Swapping side chains on a nanobody against a prolyl isomerase

The binder covers a pocket lined with aromatic and aliphatic side chains, together with its polar rim and a neighbouring glycine-rich loop. This surface belongs to a peptidyl-prolyl cis-trans isomerase, and the binder is a 114-residue nanobody.

Target sequence: MSELIIEDVTEGSGPEAKSGQQVSVHYTGWLKDNGQKFDSSKDRGQPFSFPLGAGHVIKGWDQGVQGMKVGGTRKLTIPAELGYGTRGAGGVIPPNATLVFEVELLGIN

Starting nanobody: QVQLQESGGGLVQAGGSLRLSCAASGSTDNINTMGWYRQAPGKQREFVAISHYGSTKYAGSVKGRFTISRDNAKNTVYLQMNSLEPEDTAVYYCNVFRGIIEYWGQGTQVTVSA

The predicted pose of the binder on its target:
């Protein structure tokens, strides 16, 4: 049960995101085990932008956002080894946590 | 996108105190989660303390001795380290957490001599 699970909630109709591109998303993240939200770009009122495939985000995102089309939303279930591993993120992400994200691809810049 | 600069490390005798500072710059709007980790030689980096949306949490080994605080106007986090012990010797790293990304500083050496 250590694999990335990718579920297309809505398939977008725009361009497809590929490694090396700067992408812009809205997202919300939860801990799978207790359903607790730990972060959302919507709470900040700003989309999050990053270079896809560059290791600037957790591995589950670099893998799971690949192939999304603009306008689409994916649900990503990310095992710990593709997230924050055995370390966690002190007091926010427990060790060995499985993460669940909903990611909406807003644009490719 | 966020740069972190630690300061305040150094050499101190057991029982002494140090205050570490970490200033965040760059894209610093709405930073709500900042913290400290440390890494002793030959060990994995370990959690020390975090300030997350105004709440604080500490590793058990430092609870009661270390205090994390923030100056939100300066985007700066502090770690007051009291009653230092030789086992606190490590490189101390500042951390900003934003859910799907972490930013790290370069680290500041803290050495506690017996």
């Amino acid at each position: 049960m250590s694999e990335l699970i990718i579920e297309d909630v809505t398939e977008g109709s725009g361009p497809e995101a590929k490694s090396g591109q700067q992408v812009s998303v809205h997202y919300t993240g939860w801990l799978k085990d207790n359903g607790q939200k730990f972060d959302s770009s919507k709470d900040r009122g700003q989309p999050f932008s990053f270079p896809l495939g560059a290791g600037h985000v957790i591995k589950g995102w670099d893998q799971g956002v690949q192939g999304m089309k603009v306008g689409g939303t994916r649900k990503l279930t990310i095992p710990a080894e593709l997230g924050y591993g055995t370390r966690g993120a002190g007091g926010v992400i427990p060790p060995n946590a499985t993460l669940v994200f909903e990611v909406e691809l807003l644009g490719i810049n | 996108q966020v740069q972190l600069q630690e300061s305040g490390g150094g050499l101190v005798q057991a029982g002494g105190s140090l205050r570490l500072s970490c200033a965040a710059s760059g894209s610093t709007d709405n930073i709500n989660t900042m913290g400290w980790y440390r890494q002793a030689p030959g060990k994995q980096r370990e959690f020390v303390a975090i300030s997350h949306y105004g709440s604080t949490k500490y590793a058990g080994s430092v609870k009661g001795r270390f205090t994390i605080s923030r100056d939100n106007a300066k985007n700066t986090v502090y770690l007051q380290m009291n009653s230092l012990e030789p086992e606190d010797t490590a490189v101390y790293y500042c951390n900003v957490f934003r859910g799907i990304i972490e930013y790290w500083g370069q680290g500041t050496q803290v050495t506690v001599s017996a």

All structures and binding effects here are computed, not measured. Numbering runs sequentially along each chain, without an antibody scheme. Swaps are always in the binder, and each candidate is built on and compared with the incumbent, the best design so far.

First, a quick check on His52Phe + Ile100Gly: predicted gain, loss or wash? His52, in CDR2, rests on target Val92. Ile100, in CDR3, fills the pocket formed by target Tyr27, Phe48, Val57, Trp61 and Phe101, and its backbone hydrogen-bonds with that of target Ile58.

Result: a loss, and the candidate cannot be placed reliably on the target. Glycine probably leaves the pocket empty, though the CDR2 swap may contribute.

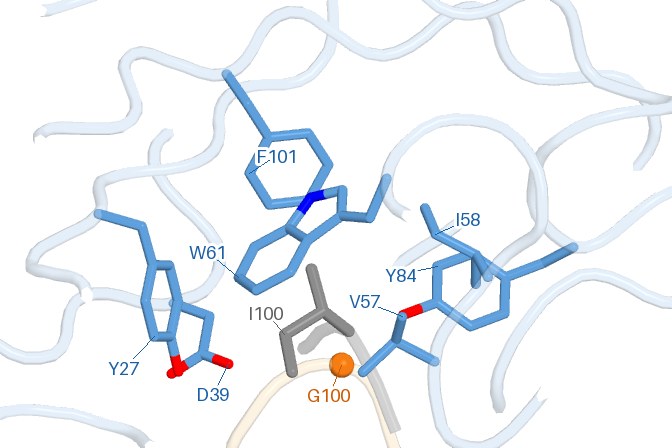
Ile100Gly near target Tyr27, Val57, Trp61 and Phe101, with the old side chain gray, the new one orange and target residues blue. These views use one predicted model apiece and draw its polar contacts as dashes; the text goes by what most predictions agree on, which may be fewer bonds.

Is it true that Ser55Arg + Ile100Val binds more poorly in the model? Ser55, in CDR2, has no lasting target contact, while Ile100 occupies the pocket.

Result: no, predicted binding is comparable, and the incumbent stays. Arg55 finds no steady partner either. Val100 loses target Tyr27 but keeps the other pocket contacts and the backbone bond, so a slightly smaller branched side chain seems sufficient.

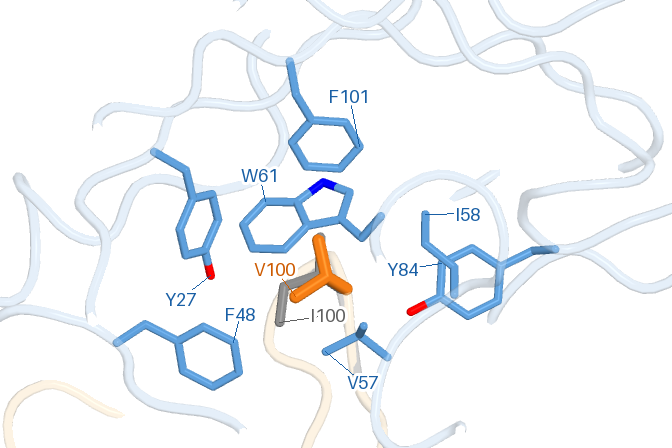
Ile100Val with target Tyr27, Phe48, Val57, Trp61 and Phe101.

Would Phe97Ile + Arg98Met hurt the modelled grip? In CDR3, Phe97 lies against target Tyr84, Ala89, Val92 and Ile93, and the backbone of Arg98 hydrogen-bonds to target Tyr27.

Result: yes, severely. No dependable binding pose emerges. Isoleucine branches right beside the backbone and may fit poorly at 97, but the two swaps cannot be judged separately.

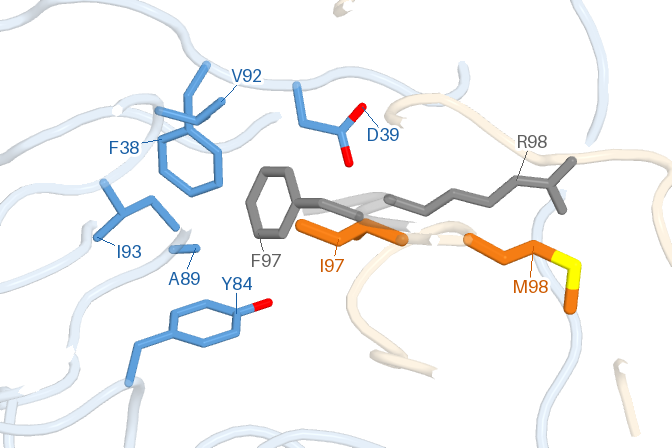
Phe97Ile + Arg98Met near target Tyr84, Ala89, Val92 and Ile93.

In what direction, if any, would Asp29Asn + Gly99Ser + Ile100Pro move predicted binding? Asp29, in CDR1, grazes target Gln46. The backbone of Gly99 bonds to target Asp39 and Tyr84, just before Ile100 enters the pocket.

Result: downward, with the binder's position left uncertain. Proline has no backbone NH to donate and serine is less flexible than glycine, so either could distort the CDR3 tip.

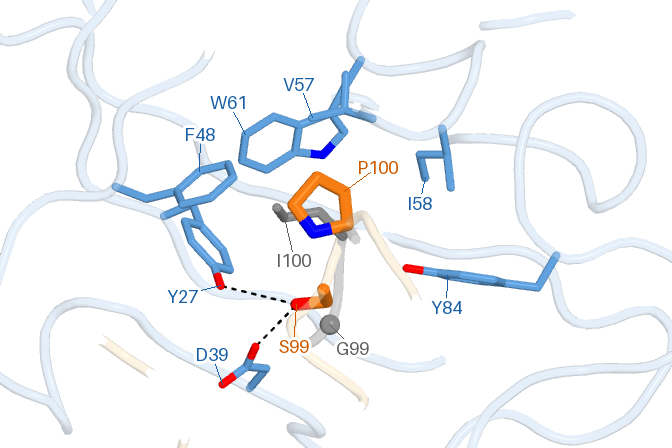
Ile100Pro + Gly99Ser near target Asp39, Ile58, Trp61 and Tyr84.

Is Ile50Thr + Arg98Ile expected to increase affinity? Ile50, in CDR2, only brushes target Gly90 and Val92, and Arg98 has its backbone bond to target Tyr27.

Result: yes, an increase is expected, and this becomes the incumbent. Thr50 hydrogen-bonds to the backbone of target Gly90 and touches target Gly91. Ile98 keeps the backbone bond and adds packing on target Phe48, while framework Tyr37 gains a bond to target Gly91. A small hydroxyl plausibly suits the exposed backbone of a glycine loop, though either swap could carry the gain.

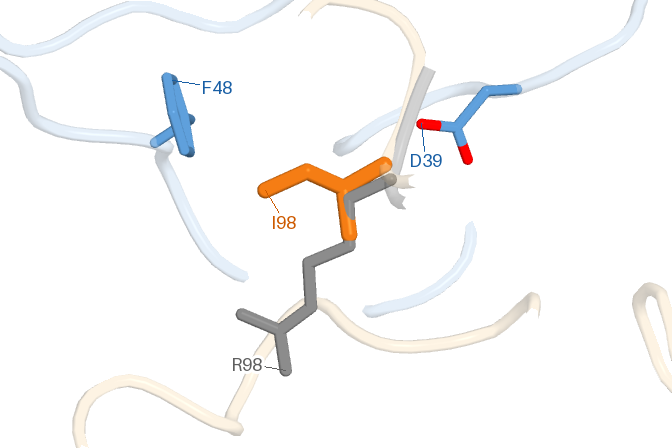
Arg98Ile beside target Asp39 and Phe48.

Gain, loss or wash in the model for Ser55Arg + Phe97Leu + Ile98Arg? Ser55 still has no partner. Phe97 now spreads across target Phe38, Tyr84, Ala89, Gly90, Val92 and Ile93, and Ile98 contacts target Tyr27 and Phe48.

Result: a gain, and all three swaps carry forward alongside Thr50. Leu97 touches only target Ala89, the restored Arg98 lies on target Phe48, and Arg55 stays free. Gly99 loses its backbone bonds, but CDR1 engages: Asn30 reaches target Pro47 and Phe48, and Asn32 bonds to target Asp39. The smaller leucine may let the nanobody settle differently, trading CDR3 contacts for a broader hold.

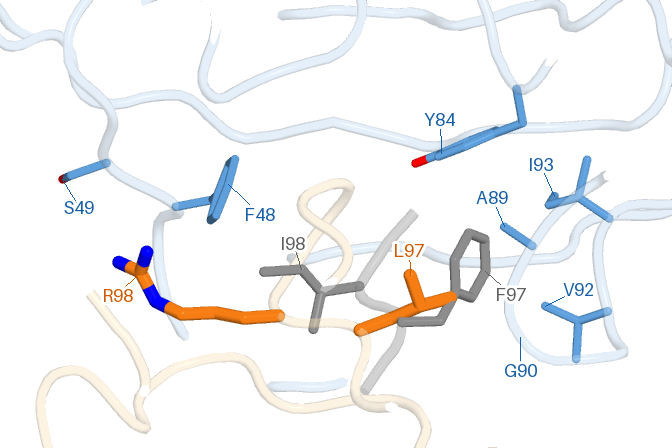
Phe97Leu + Ile98Arg with target Phe48, Tyr84, Ala89 and Val92.

Would it be fair to expect weaker binding from Tyr53Phe + Ile101Asp? Tyr53, in CDR2, rests against target Asp39 and Arg44, hydrogen-bonding to both and to the backbone of target Ser40. Ile101, in CDR3, covers target Phe48, His56 and Val57.

Result: yes, predicted binding is far weaker. Without the hydroxyl, Phe53 merely skims target Arg44. Asp101 bonds to the backbone of target Val57 but gives up the packing. Both changes look costly, since one removes a polar anchor and the other puts charge on a largely nonpolar patch.

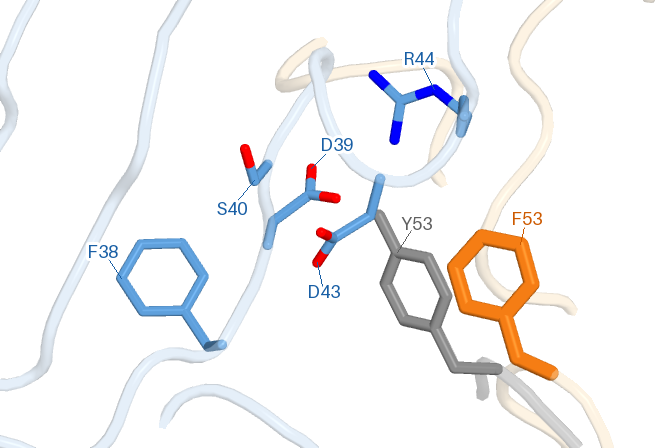
Tyr53Phe beside target Asp39, Ser40 and Arg44.

Would Tyr53Ala + Asn95Gly loosen the predicted hold? Tyr53 ties into the target's polar rim, while Asn95, at the base of CDR3, makes only glancing contact with target Gly90.

Result: yes, it would weaken it. Neither new residue keeps a steady contact. The lost tyrosine network is the likelier cause, although glycine could also slacken the loop.

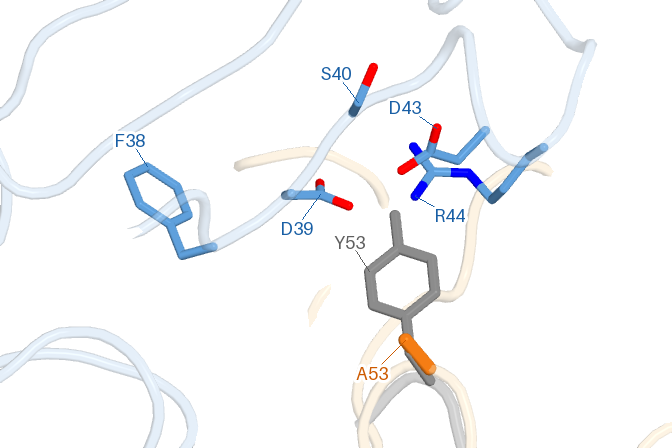
Tyr53Ala beside target Asp39, Ser40 and Arg44.

Which way, if at all, would Thr50Ser + Ile100Trp shift computed binding? Thr50 bonds to target Gly90. Ile100 now sits among target Tyr27, Val57, Ile58, Trp61 and Phe101, with a backbone bond to target Tyr84.

Result: sharply downward, without a trustworthy pose. Serine retains a hydroxyl, so suspicion falls mainly on tryptophan, which is probably too bulky for the pocket.

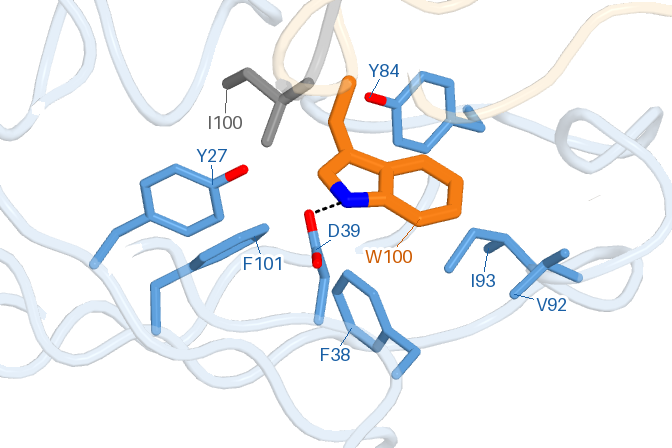
Ile100Trp near target Tyr27, Phe38, Tyr84 and Phe101.

Should we expect higher affinity from His52Ile + Ile101Thr? His52 touches target Val92 and now bonds to the backbone of target Phe38. Ile101 lies across target Phe48, His56 and Val57.

Result: no, a decrease is expected. Ile52 keeps the packing but cannot make the hydrogen bond. Thr101 touches target His56 and bonds to its backbone, yet loses the other two partners. The new bond apparently does not repay those losses.

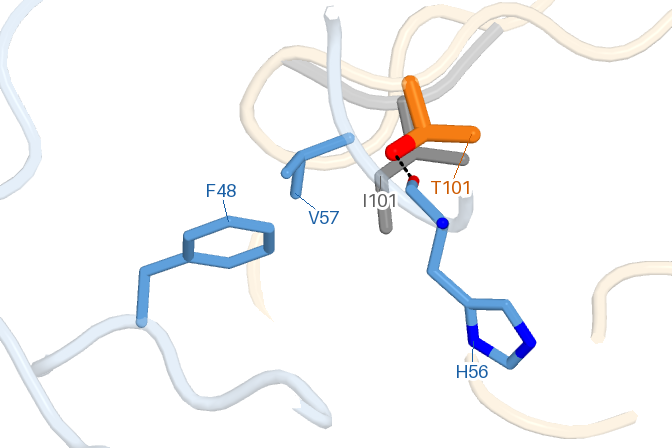
Ile101Thr with target Phe48, His56 and Val57.

A quick check on Asp29Tyr + Leu97Val + Glu102Pro: predicted gain, loss or wash? Asp29 brushes target Gln46, Leu97 rests on target Ala89, and Glu102, in CDR3, skirts target Gly88, Ala89 and Gly90.

Result: a large loss, and the model settles on no convincing complex. The old contacts are too light to explain it. Proline and valine both restrict the backbone, so a change in CDR3 shape is one possibility.

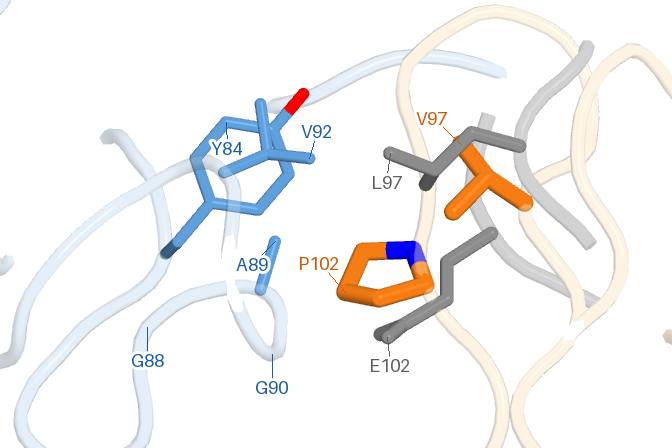
Glu102Pro + Leu97Val near target Gly88, Ala89 and Gly90.

Is it true that Leu97Phe + Ile101Val binds less well in the model? Leu97 touches just target Ala89, while Ile101 spans target Phe48, His56 and Val57.

Result: yes, much less well. Phe97 recovers its broad contact, including target Tyr84, Val92 and Ile93. However, Val101 trades its packing for a backbone bond to target Tyr84, and Asn30 lets go of target Arg44, Pro47 and Phe48. This resembles the earlier seating, suggesting that extra contact at 97 can come at the expense of CDR1.

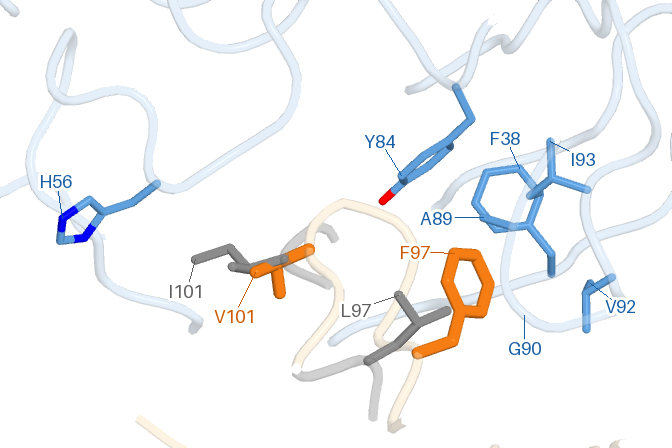
Leu97Phe + Ile101Val with target His56, Tyr84, Ala89 and Val92.

Would Arg98Ser + Ile100Gly + Glu102Asn hurt the computed grip? Arg98 leans on target Phe48, Ile100 fills the pocket, and Glu102 lightly meets the target's glycine-rich loop.

Result: yes, badly, leaving no well-defined binding mode. As in the first candidate, an emptied pocket is the natural suspect, though the other swaps may add to the damage.

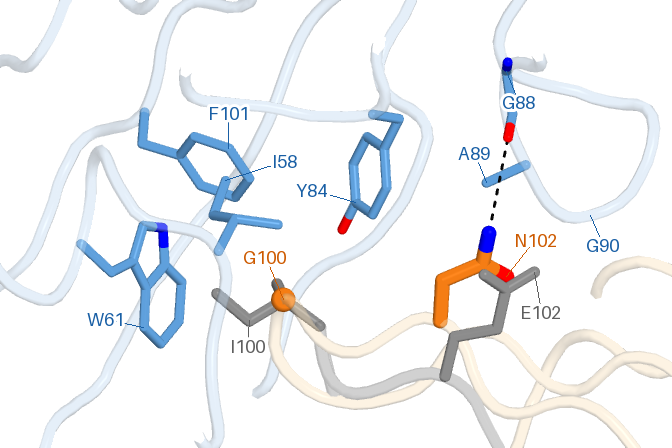
Ile100Gly + Glu102Asn near target Ile58, Trp61, Ala89 and Phe101.

In what direction would Tyr53Leu + Arg98Leu + Ile101Glu move predicted binding? Tyr53 holds target Asp39, Ser40 and Arg44. Arg98 and Ile101 share target Phe48, and Ile101 also covers target His56 and Val57.

Result: steeply downward, and the docking is unreliable. Leucine cannot supply the tyrosine's hydrogen bonds, and glutamate again brings charge to 101. Either could explain the drop, so little is learned about Leu98.

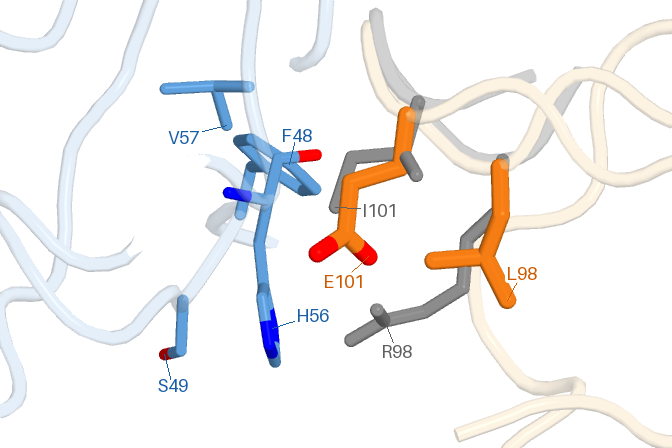
Ile101Glu + Arg98Leu near target Phe48, His56 and Val57.

Is Asn30Asp + Ile101Met expected to raise affinity? Asn30 lies against target Arg44 and Phe48, bonding to that arginine and to the backbone of target Pro47. Ile101 sits on its usual patch.

Result: no, a decrease is expected. Asp30 gains a salt bridge to target Arg44 and a bond to target Gln46, but loses the backbone bond. Met101 keeps all of isoleucine's partners. The contacts do not clearly explain the decline; burying a charge or immobilizing a flexible methionine may carry a cost.

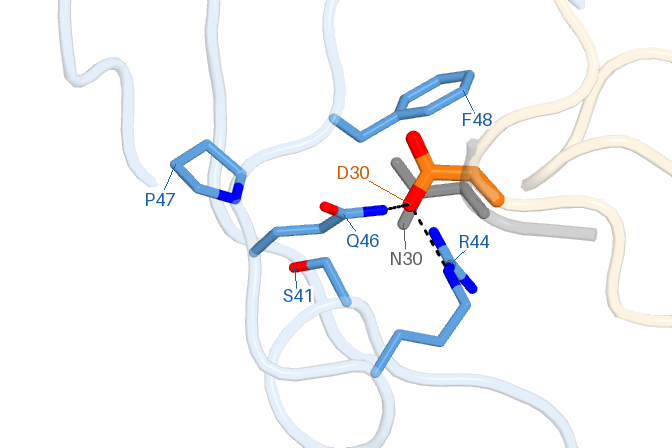
Asn30Asp with target Arg44, Gln46, Pro47 and Phe48.

Gain, loss or wash, by prediction, for Arg98Glu + Ile100Val? Arg98 rests on target Phe48, and Ile100 contacts target Tyr27, Val57, Ile58, Trp61 and Phe101.

Result: a gain, making this the incumbent. Glu98 still lies on target Phe48. Val100 gives up target Tyr27 but keeps the rest, including the backbone bond to target Tyr84, and Asp29 moves against target Gln46. These small shifts offer no clear explanation. Valine's earlier wash hints at a role for Glu98, but that was a different background.

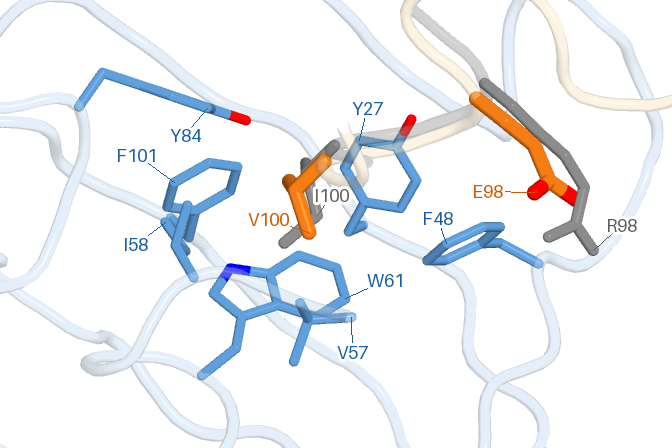
Ile100Val + Arg98Glu with target Phe48, Val57, Trp61 and Phe101.

That last candidate is the overall best. It carries Ile50Thr + Ser55Arg + Phe97Leu + Arg98Glu + Ile100Val and is predicted to bind far better than the start, with a confidently modelled interface.

Final nanobody: QVQLQESGGGLVQAGGSLRLSCAASGSTDNINTMGWYRQAPGKQREFVATSHYGRTKYAGSVKGRFTISRDNAKNTVYLQMNSLEPEDTAVYYCNVLEGVIEYWGQGTQVTVSA

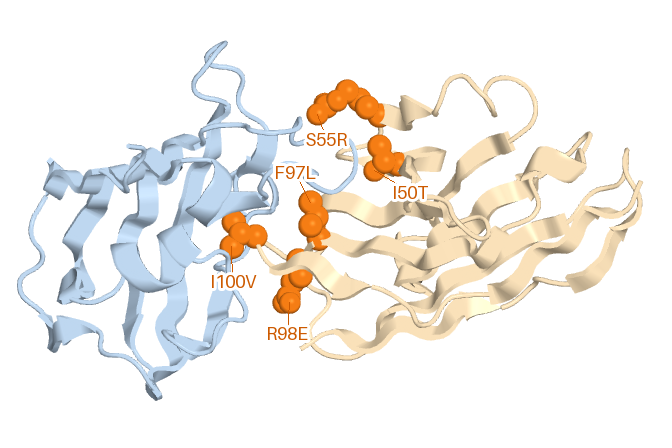
The whole final complex, with the target pale blue, the binder pale orange and side chains that differ from the start as orange spheres.

So what does this target want? Since swaps always come in groups, the lessons for single positions are inferences. The predictions favor valine or isoleucine at binder position 100, in the pocket around target Trp61 and Phe101, and isoleucine at 101, across target Phe48, His56 and Val57. At 97 they favor leucine. Position 98 accommodates glutamate, arginine or isoleucine against target Phe48, so no particular charge seems required.

Around that core, the predictions favor hydrogen bonding. Binder Asn30, Asn32 and Tyr53 hold the rim at target Asp39 and Arg44, and His52 reaches the backbone of target Phe38. Binder Tyr37, Thr50 and Lys57 grip the backbone of target Gly90 and Gly91, while Glu102 pairs with target Arg87.

They argue against glycine, proline or tryptophan at binder position 100, isoleucine or valine at 97, and losing the tyrosine at 53. Every replacement tried at 101 also belongs to a candidate with weaker predicted binding, and the acidic ones are among the worst.